# Substitutions in a minibinder against RNA polymerase factor sigma-70

The starting design is a 71-residue, three-helix minibinder against RNA polymerase factor sigma-70 from a Planctomycetaceae bacterium.

Target sequence: MNEHTKTVMRQWTLAQPVVSAFITAIVRDFTDRDDVLQETAVAVLESSSRYDSSRPFLAWALGVAQNQIRLYLRRSSRDRLLLNDSLVELVADSFERVSSTDYLRQLEHLQECLAELPQREHQLLELRYSRDLKPAAMGQILDMNPNTVSKALQRIRDQLRTCLERRTAAEGPL

Starting design: MLKVLIEALKKGEVSSEDALQVQVVISLFFKALEKSKDGSDDDDELADKALDLALSVDLQITRKIKEKQKQ

In silico complex, binder last:
């Protein structure tokens, strides 16, 4: 085993808990989760010569996991119709720069920004994300055009983005 | 939303595995939200799905916390 492969194996050991959490968030069947993780570990080893050390290892490893999740979804399509392949592809891209471990502060900011929303917006969030309703069904409950519902949800996400940027910036100028 | 989860995380009452799952989904959401600044339909759909994922993990873990409190 050469030095490059030994380095990849050590970095995989450190990355594996994050990769496992990523797989668990997407692949909800507990037995299938362990299988996808095992397949990912094998793929990391088999692809170790392709790892570009100018790129963060975690981002590369999540890319390998993304490919294994995509293969899993194709094998299990009749059982996993709700997961969007575009979301899986973005996860690998969005983790190319590993940020700090202050996710709890990010979570607090999100909670604070959600709490700032008026009651109407909370109703929209509950229907869309807690009850998993699509805009057409939400429109029937709320007596709204589905397109109006979709635009309202987009506005809520824009409001969250602005609020989160503001709260994060207030911390930065130290 | 999120209050029960945040309190449990601060108290160390969430397993290491669940806490890491939360870290992954919140990081994804912030990244997806940053990408959606340009307002493309694809990036907005991604931010929607990332928020869905984060809130789903919150609901699952909060349910576990509340079930343990009833024992």
């Amino acid at each position: 085993m050469n030095e490059h492969t030994k380095t990849v194996m050590r970095q995989w050991t450190l990355a594996q808990p994050v990769v496992s959490a990523f797989i668990t968030a997407i692949v909800r069947d507990f037995t299938d989760r362990d299988d996808v993780l095992q397949e990912t570990a094998v793929a990391v080893l088999e692809s170790s010569s392709r790892y570009d050390s100018s790129r963060p290892f975690l981002a590369w490893a999540l890319g390998v996991a993304q490919n294994q999740i995509r293969l899993y979804l194709r094998r299990s399509s009749r059982d996993r119709l709700l997961l969007n392949d575009s979301l899986v592809e973005l996860v690998a891209d969005s983790f190319e720069r590993v940020s700090s471990t202050d996710y709890l502060r990010q979570l607090e900011h999100l909670q604070e920004c959600l709490a700032e929303l008026p009651q109407r917006e909370h109703q929209l969030l509950e229907l869309r994300y807690s009850r998993d309703l699509k805009p057409a069904a939400m429109g029937q409950i709320l007596d709204m055009n589905p397109n109006t519902v979709s635009k309202a949800l987009q506005r809520i996400r824009d409001q969250l983005r602005t609020c989160l940027e503001r709260r994060t910036a207030a911390e930065g100028p130290l | 939303m999120l209050k029960v989860l945040i309190e449990a995380l601060k108290k160390g009452e969430v397993s290491s595995e669940d806490a890491l799952q939360v870290q992954v989904v919140i990081s994804l959401f912030f990244k997806a939200l940053e990408k959606s600044k340009d307002g493309s339909d694809d990036d907005d759909e991604l931010a929607d799905k990332a928020l869905d994922l984060a809130l789903s993990v919150d609901l699952q873990i909060t349910r576990k916390i509340k079930e343990k409190q009833k024992q």

The binder's N-terminus and first helix lie along target residues Leu104 to Leu114. Its second helix touches a broad surface that includes target Ala21, Val91, Tyr103 and Leu164, and its third runs past target Tyr129 and Arg157.

All structures and binding outcomes here come from computation, and none has been measured. Each mutant is built on the best design so far, called the working design, and compared with it.

## Methionine in place of Leu33

Binder Leu33, in the second helix, rests against target Arg161. Computed against the starting design, the substitution is positive for binding, and this mutant becomes the working design.

Met33 keeps that contact and adds a backbone hydrogen bond to the same arginine, while binder Asp52 gains a salt bridge to target Arg28. An unbranched, flexible side chain may let the helix settle more comfortably.

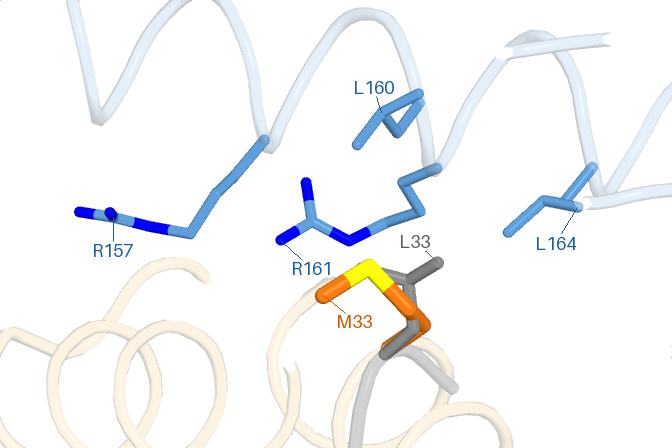
Methionine in place of Leu33 near target Arg161 and Leu164, with the old side chain gray, the new one orange and target residues blue. These views use one predicted model apiece and draw its polar contacts as dashes; the text follows the consensus of the predictions, so the two can differ.

## Glutamine in place of Asp44, arginine in place of Gln60

In the third helix, Asp44 hydrogen-bonds to target Gln154 and pairs with Arg157, while Gln60 grazes target Arg28 and Arg33. The predicted verdict is beneficial, and both substitutions are kept.

Gln44 hydrogen-bonds to target Arg161, and Arg60 lies against target Arg28 despite their like charges. Binder Phe29, Phe30 and Met33 gain contacts along target Arg161 to Thr168. This extra packing may explain the gain, which cannot be assigned to either substitution alone.

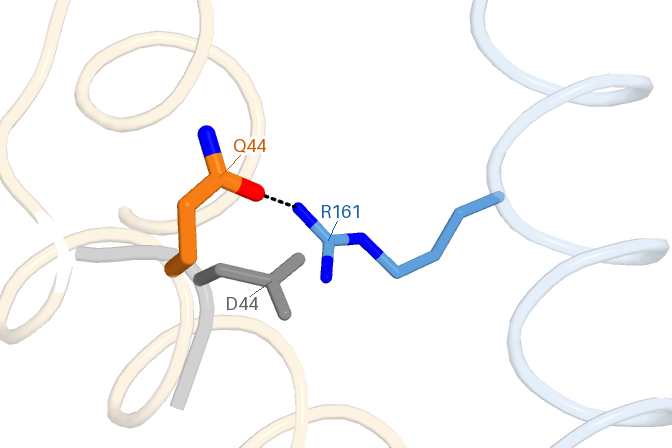
Glutamine in place of Asp44 beside target Arg161, with the old binder laid onto the new pose.

## Phenylalanine in place of Met33, tyrosine in place of Glu45, asparagine in place of Arg60

Met33 sits against target Leu164 and Glu165, Glu45 has no lasting contact, and Arg60 leans on target Arg28. Binding is predicted to weaken, so the working design stands.

Phe33 adds contact with target Arg161, Tyr45 remains unengaged, and Asn60 hydrogen-bonds to the backbone of target Tyr129. Binder Phe29 and Gln44 lose their hold on target Arg161, which may outweigh these additions.

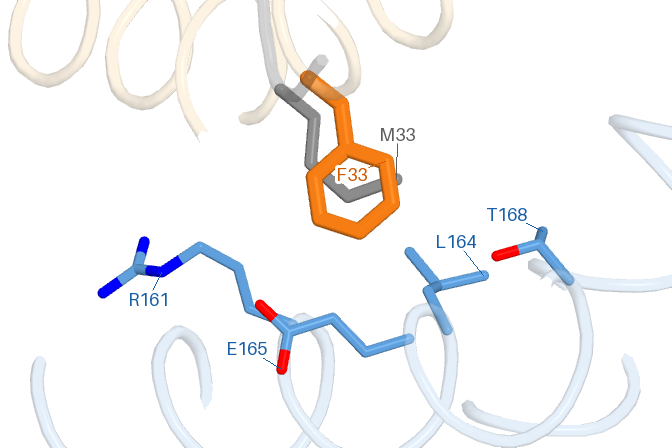
Phenylalanine in place of Met33, with target Arg161, Leu164 and Glu165.

## Glutamate in place of Leu28

Leu28, in the second helix, nestles against target Leu83 and Val91. The computed outcome is negative for binding, and leucine stays.

Glu28 hydrogen-bonds to target Ser94 but also lies against Leu90 and Val91. One hydrogen bond probably cannot repay the cost of stripping water from a carboxylate among nonpolar side chains.

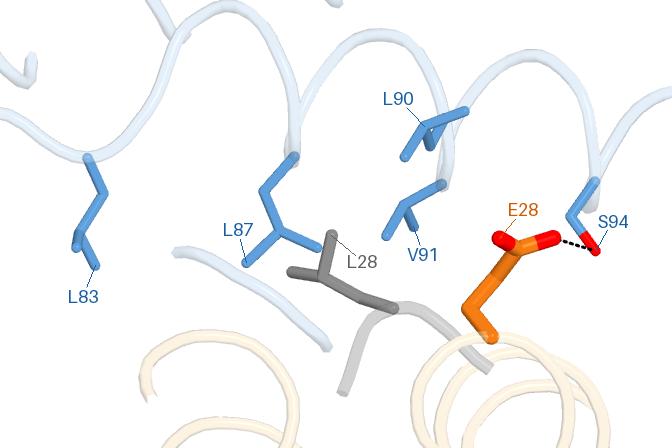
Glutamate in place of Leu28, with target Leu83, Leu90, Val91 and Ser94.

## Glycine in place of Ala32, isoleucine in place of Leu46, phenylalanine in place of Leu55

Ala32 brushes target Leu87, and Leu46 meets target Leu82, Leu83 and Leu87. Leu55 sits among target Leu114, Tyr129, Arg157 and Leu160. The modelled verdict is detrimental, and the mutant is dropped.

Ile46 loses steady contact, and Phe55 touches only target Leu125 and Tyr129. Both leucines seem to fit better than their replacements, though Gly32 could also loosen its helix.

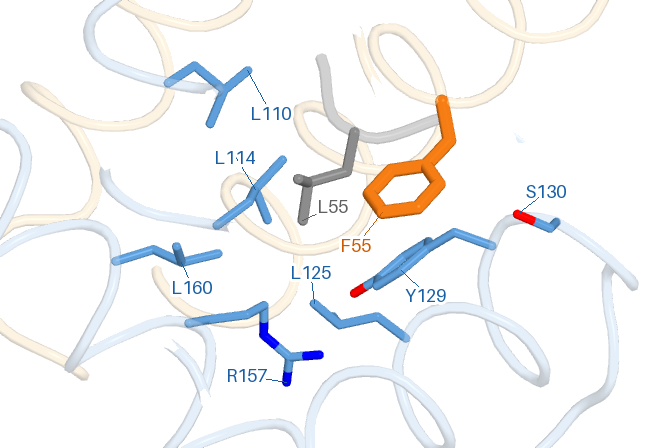
Phenylalanine in place of Leu55, with target Leu125, Tyr129, Arg157 and Leu160.

## Asparagine in place of Arg60

Arg60 lies against target Arg28, positive charge beside positive charge. With this substitution alone, predicted binding is weakened, and arginine is retained.

Asn60 only skims target Tyr129, Ser130 and Asp132, while binder Asp48 and Leu55 lose packing against target Arg157. The long side chain's contact appears to be worth more than relief from repulsion.

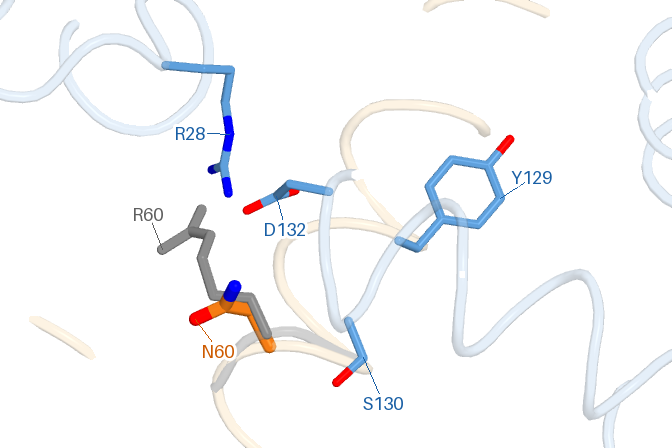
Asparagine in place of Arg60, with target Arg28, Tyr129, Ser130 and Asp132.

## Methionine in place of Gln21, glutamine in place of Lys49

Gln21 touches target Ala21 and Thr24, and Lys49 hydrogen-bonds to the backbone of target Arg80. The computed result is flat for binding, so neither substitution is kept.

Met21 extends to target Ala25, and Gln49 bonds to the backbone at target Arg80 and Leu82. Each long, flexible replacement seems to do much the same job as the original.

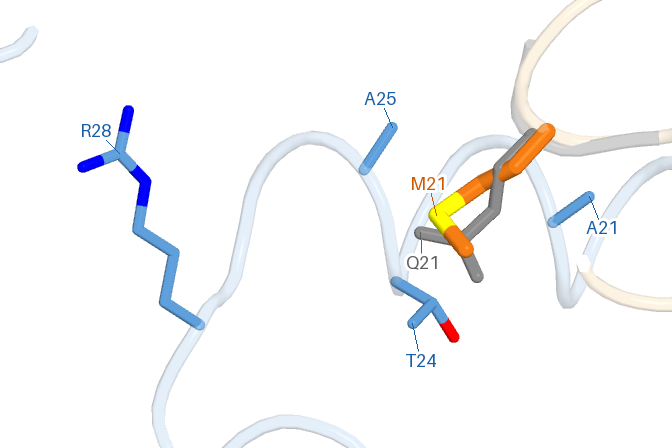
Methionine in place of Gln21, with target Ala21, Thr24 and Ala25.

## Alanine in place of Val24, proline in place of Ser27, serine in place of Asp58

Val24 contacts target Phe22 and Phe95, Ser27 grazes target Ser94, Tyr103 and Gln106, and Asp58 hydrogen-bonds to target Gln111. The combination is predicted to be beneficial and becomes the working design.

Ala24 sits against target Ser94 and Phe95, with a backbone hydrogen bond to the serine, and Pro27 packs against target Tyr103. Ser58 makes little contact, while binder Met1 now bonds to target Gln111 through its backbone. Compact side chains may allow a closer fit, offsetting proline's usual cost in a helix, but the three effects are not separated.

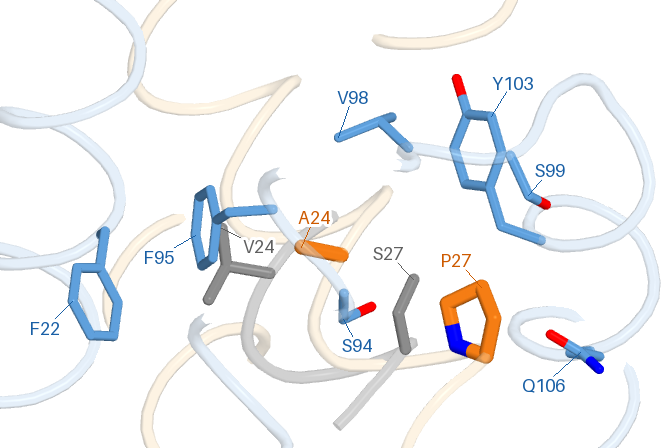
Alanine in place of Val24 and proline in place of Ser27, with target Ser94, Phe95 and Tyr103.

## Glutamine in place of Lys3, valine in place of Pro27, glutamate in place of Ala47

Lys3 rests on target Gln111 and Pro27 on target Tyr103, while Ala47 hardly reaches target Arg161. Predicted binding weakens, and the mutant is set aside.

Gln3 loses most of its contact, and Val27 trades the tyrosine for target Val91 and Ser94. Glu47 pairs with target Arg161 but comes close to the like-charged Glu165. Binder Glu17 also loses several contacts, so the cost may be spread out.

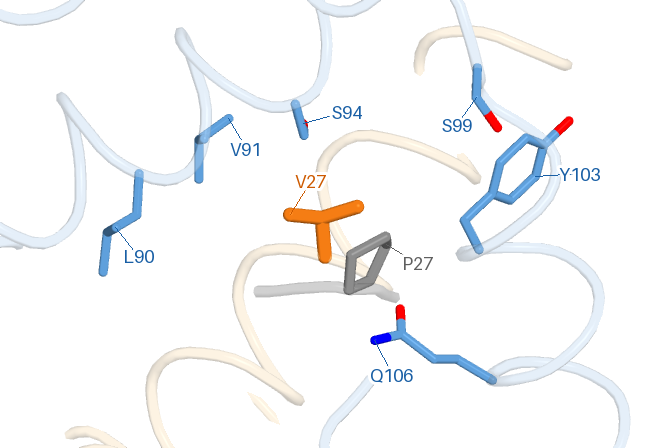
Valine in place of Pro27, with target Val91, Ser94 and Tyr103.

## Tyrosine in place of Met33, valine in place of Leu46

Met33 contacts target Leu164 and Glu165, and Leu46 contacts target Leu87 and Leu90. Computed binding comes out flat, leaving the working design as it is.

Tyr33 adds packing against target Arg161 and a hydrogen bond to the backbone of Glu165, whereas the shorter Val46 scarcely reaches the two leucines. A gain and a loss may be cancelling.

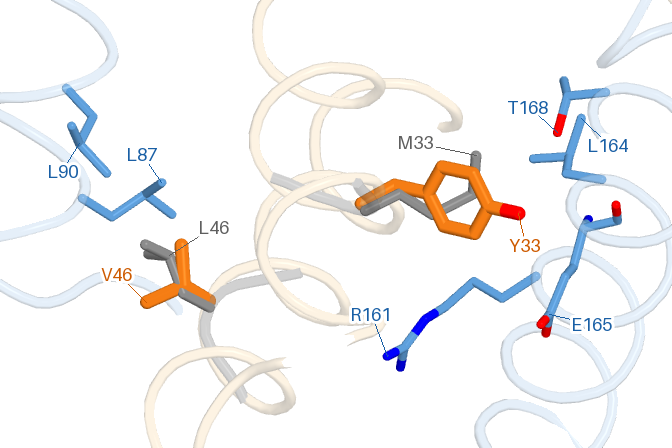
Tyrosine in place of Met33 and valine in place of Leu46, with target Leu87, Leu90, Arg161 and Glu165.

## Isoleucine in place of Leu5, phenylalanine in place of Lys49, isoleucine in place of Ser56

Leu5 packs against target Leu107, Lys49 hydrogen-bonds to the backbone of target Leu82, and Ser56 bonds to target Arg28. The predicted verdict is strongly detrimental, and none is kept.

Ile5 makes only glancing contact, Phe49 finds no stable partner, and Ile56 turns to target Tyr129. Neither Phe49 nor Ile56 has a side chain that can hydrogen-bond, which plausibly contributes to the drop.

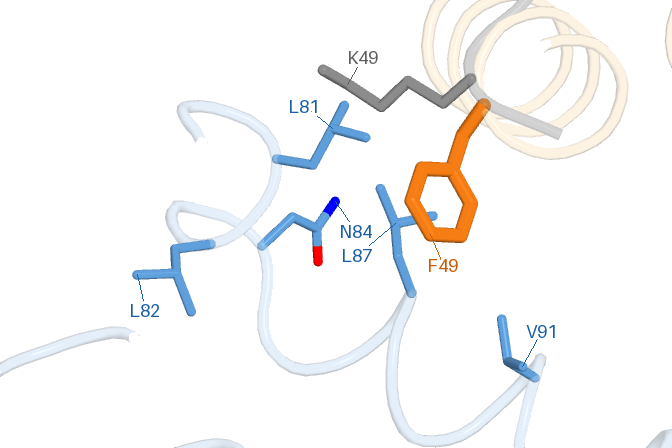
Phenylalanine in place of Lys49, with target Leu81, Leu82 and Asn84.

## Methionine in place of Leu2

Leu2, in the N-terminal loop, touches target Leu110, Gln111 and Leu114, with a backbone hydrogen bond to the glutamine. Predicted binding is unchanged, and leucine remains.

Met2 reproduces all of these contacts, suggesting that either nonpolar side chain covers this patch adequately.

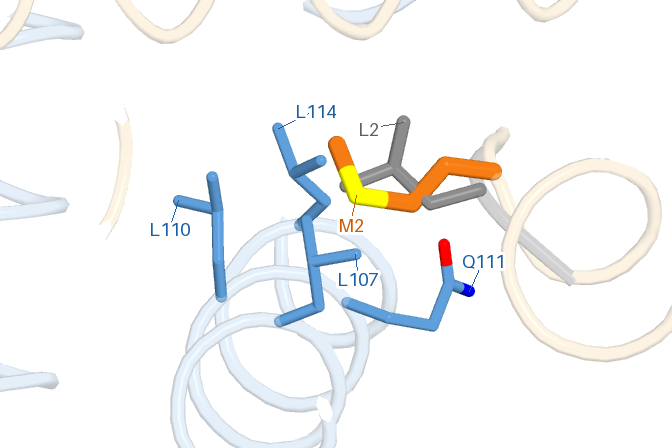
Methionine in place of Leu2, with target Leu110, Gln111 and Leu114.

## Glutamate in place of Lys3

Lys3, in the first helix, lies against target Gln111. The charge reversal is computed to be flat for binding and is not adopted.

Glu3 keeps the contact and adds a hydrogen bond. Its partner is neutral, which may be why the sign of the charge matters little.

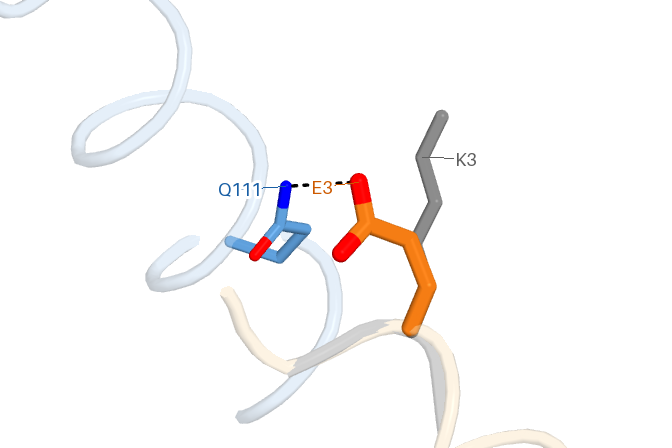
Glutamate in place of Lys3 beside target Gln111.

## Lysine in place of Pro27, tyrosine in place of Asp52

Pro27 meets target Tyr103, while Asp52 hydrogen-bonds to target Tyr129 and forms a salt bridge with Arg157. The pair is modelled as severely detrimental and is discarded.

Lys27 still touches target Tyr103. Tyr52 gains hydrogen bonds to target Arg28 and Asp132 but gives up the salt bridge. Losing that charge pair is a plausible cause, though the lysine may contribute.

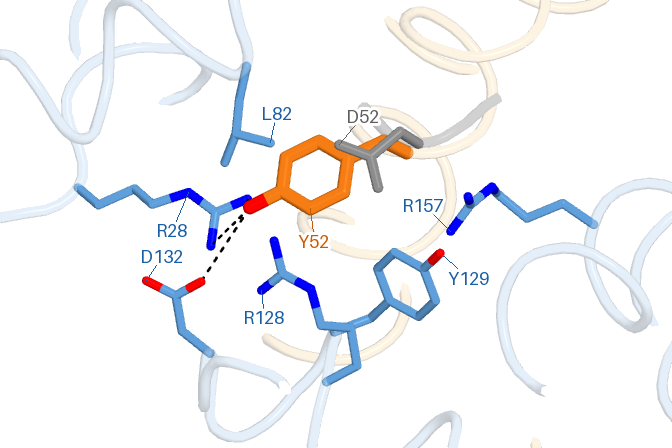
Tyrosine in place of Asp52, with target Arg28, Tyr129, Asp132 and Arg157.

## Tyrosine in place of Leu28, tyrosine in place of Lys49

Leu28 packs against target Leu90 and Val91, and Lys49 bonds to the backbone of target Leu82. Binding is predicted to be much weaker, so the working design holds.

Tyr28 exchanges target Val91 for Leu87, and Tyr49 touches target Leu81 without the hydrogen bond. The rigid rings apparently cannot reach where the original side chains do, although their separate costs are unknown.

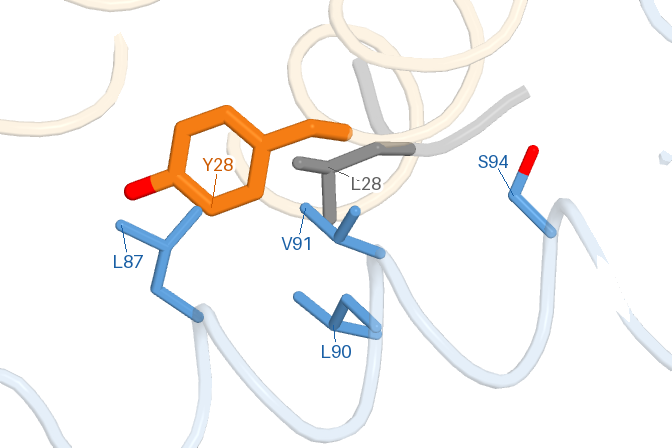
Tyrosine in place of Leu28, with target Leu87, Leu90 and Val91.

## Aspartate in place of Gln44

Gln44 hydrogen-bonds to target Arg161 through both backbone and side chain. Restoring the original residue is flat for computed binding, and glutamine stays.

Asp44 keeps the backbone bond and forms a salt bridge with the same arginine. Either polar residue seems to serve, hinting that Arg60 mattered more in the earlier paired substitution.

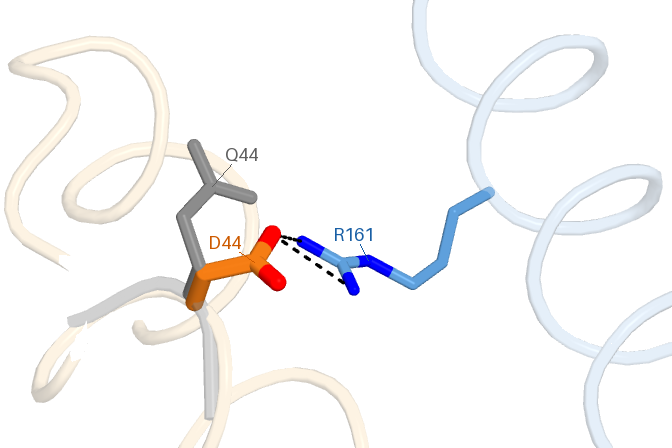
Aspartate in place of Gln44 beside target Arg161.

## Tyrosine in place of Ile26, aspartate in place of Leu55, tyrosine in place of Ser56

Ile26 contacts target Gln106 and Leu107, Leu55 sits among target Leu110, Tyr129, Arg157 and Leu160, and Ser56 bonds to target Arg28. The predicted verdict is heavily detrimental, and the mutant is dropped.

Tyr26 gains contacts, but Asp55 retains only target Tyr129, and Tyr56 meets target Arg28 without a hydrogen bond. The binder shifts, and its Met1 loses contacts. Added bulk and a charge in a largely nonpolar site probably disturb the fit.

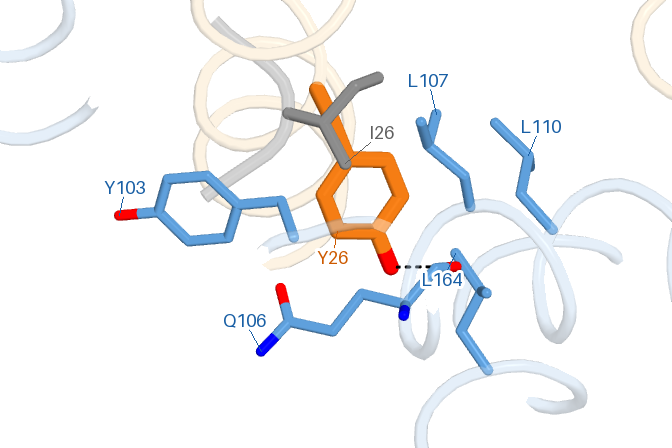
Tyrosine in place of Ile26, with target Tyr103, Gln106, Leu107 and Leu110.

## The final design

The best design overall carries Ala24, Pro27, Met33, Gln44, Ser58 and Arg60. It is predicted to bind far better than the starting design, and its interface is modelled with confidence.

Final design: MLKVLIEALKKGEVSSEDALQVQAVIPLFFKAMEKSKDGSDDDQELADKALDLALSVSLRITRKIKEKQKQ

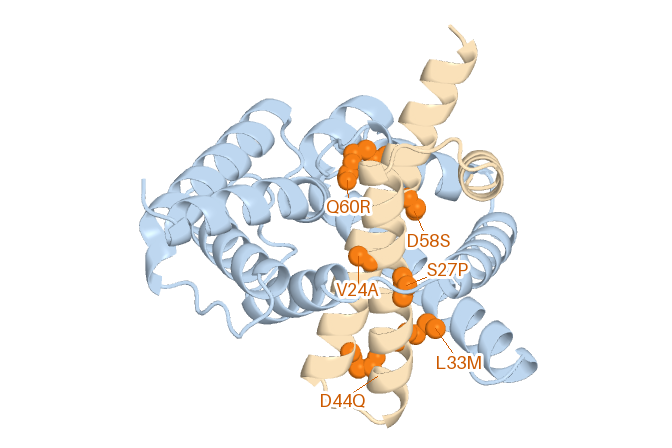
The whole final complex, with the target pale blue, the binder pale orange and side chains that differ from the start as orange spheres.

## What this target wants from a binder

The predictions favor broad nonpolar coverage. Binder Leu2, Leu5, Ile6 and Ile26 cover the target from Leu107 to Leu114, while binder Phe29, Phe30 and Met33 gather around target Leu164. Leucine is favored at binder positions 28 and 46, facing target Leu87 to Val91, and at 55, beside target Tyr129 and Leu160. Compact Ala24 and Pro27, introduced together with Ser58, appear to suit the surface at target Ser94, Phe95 and Tyr103.

The favored polar residues on the binder are Asp52 facing target Arg157, glutamine or aspartate at 44 facing target Arg161, a flexible hydrogen-bond donor at 49, serine at 56, and arginine over asparagine at 60. Position 2 tolerates methionine, and position 3 tolerates charge reversal.

The predictions argue against glutamate at binder position 28. They also disfavor aspartate at 55 and aromatic rings at 28, 49, 52, 55 and 56, though these appear only alongside other substitutions. A new hydrogen bond or salt bridge does not reliably improve predicted binding, especially when existing packing is lost.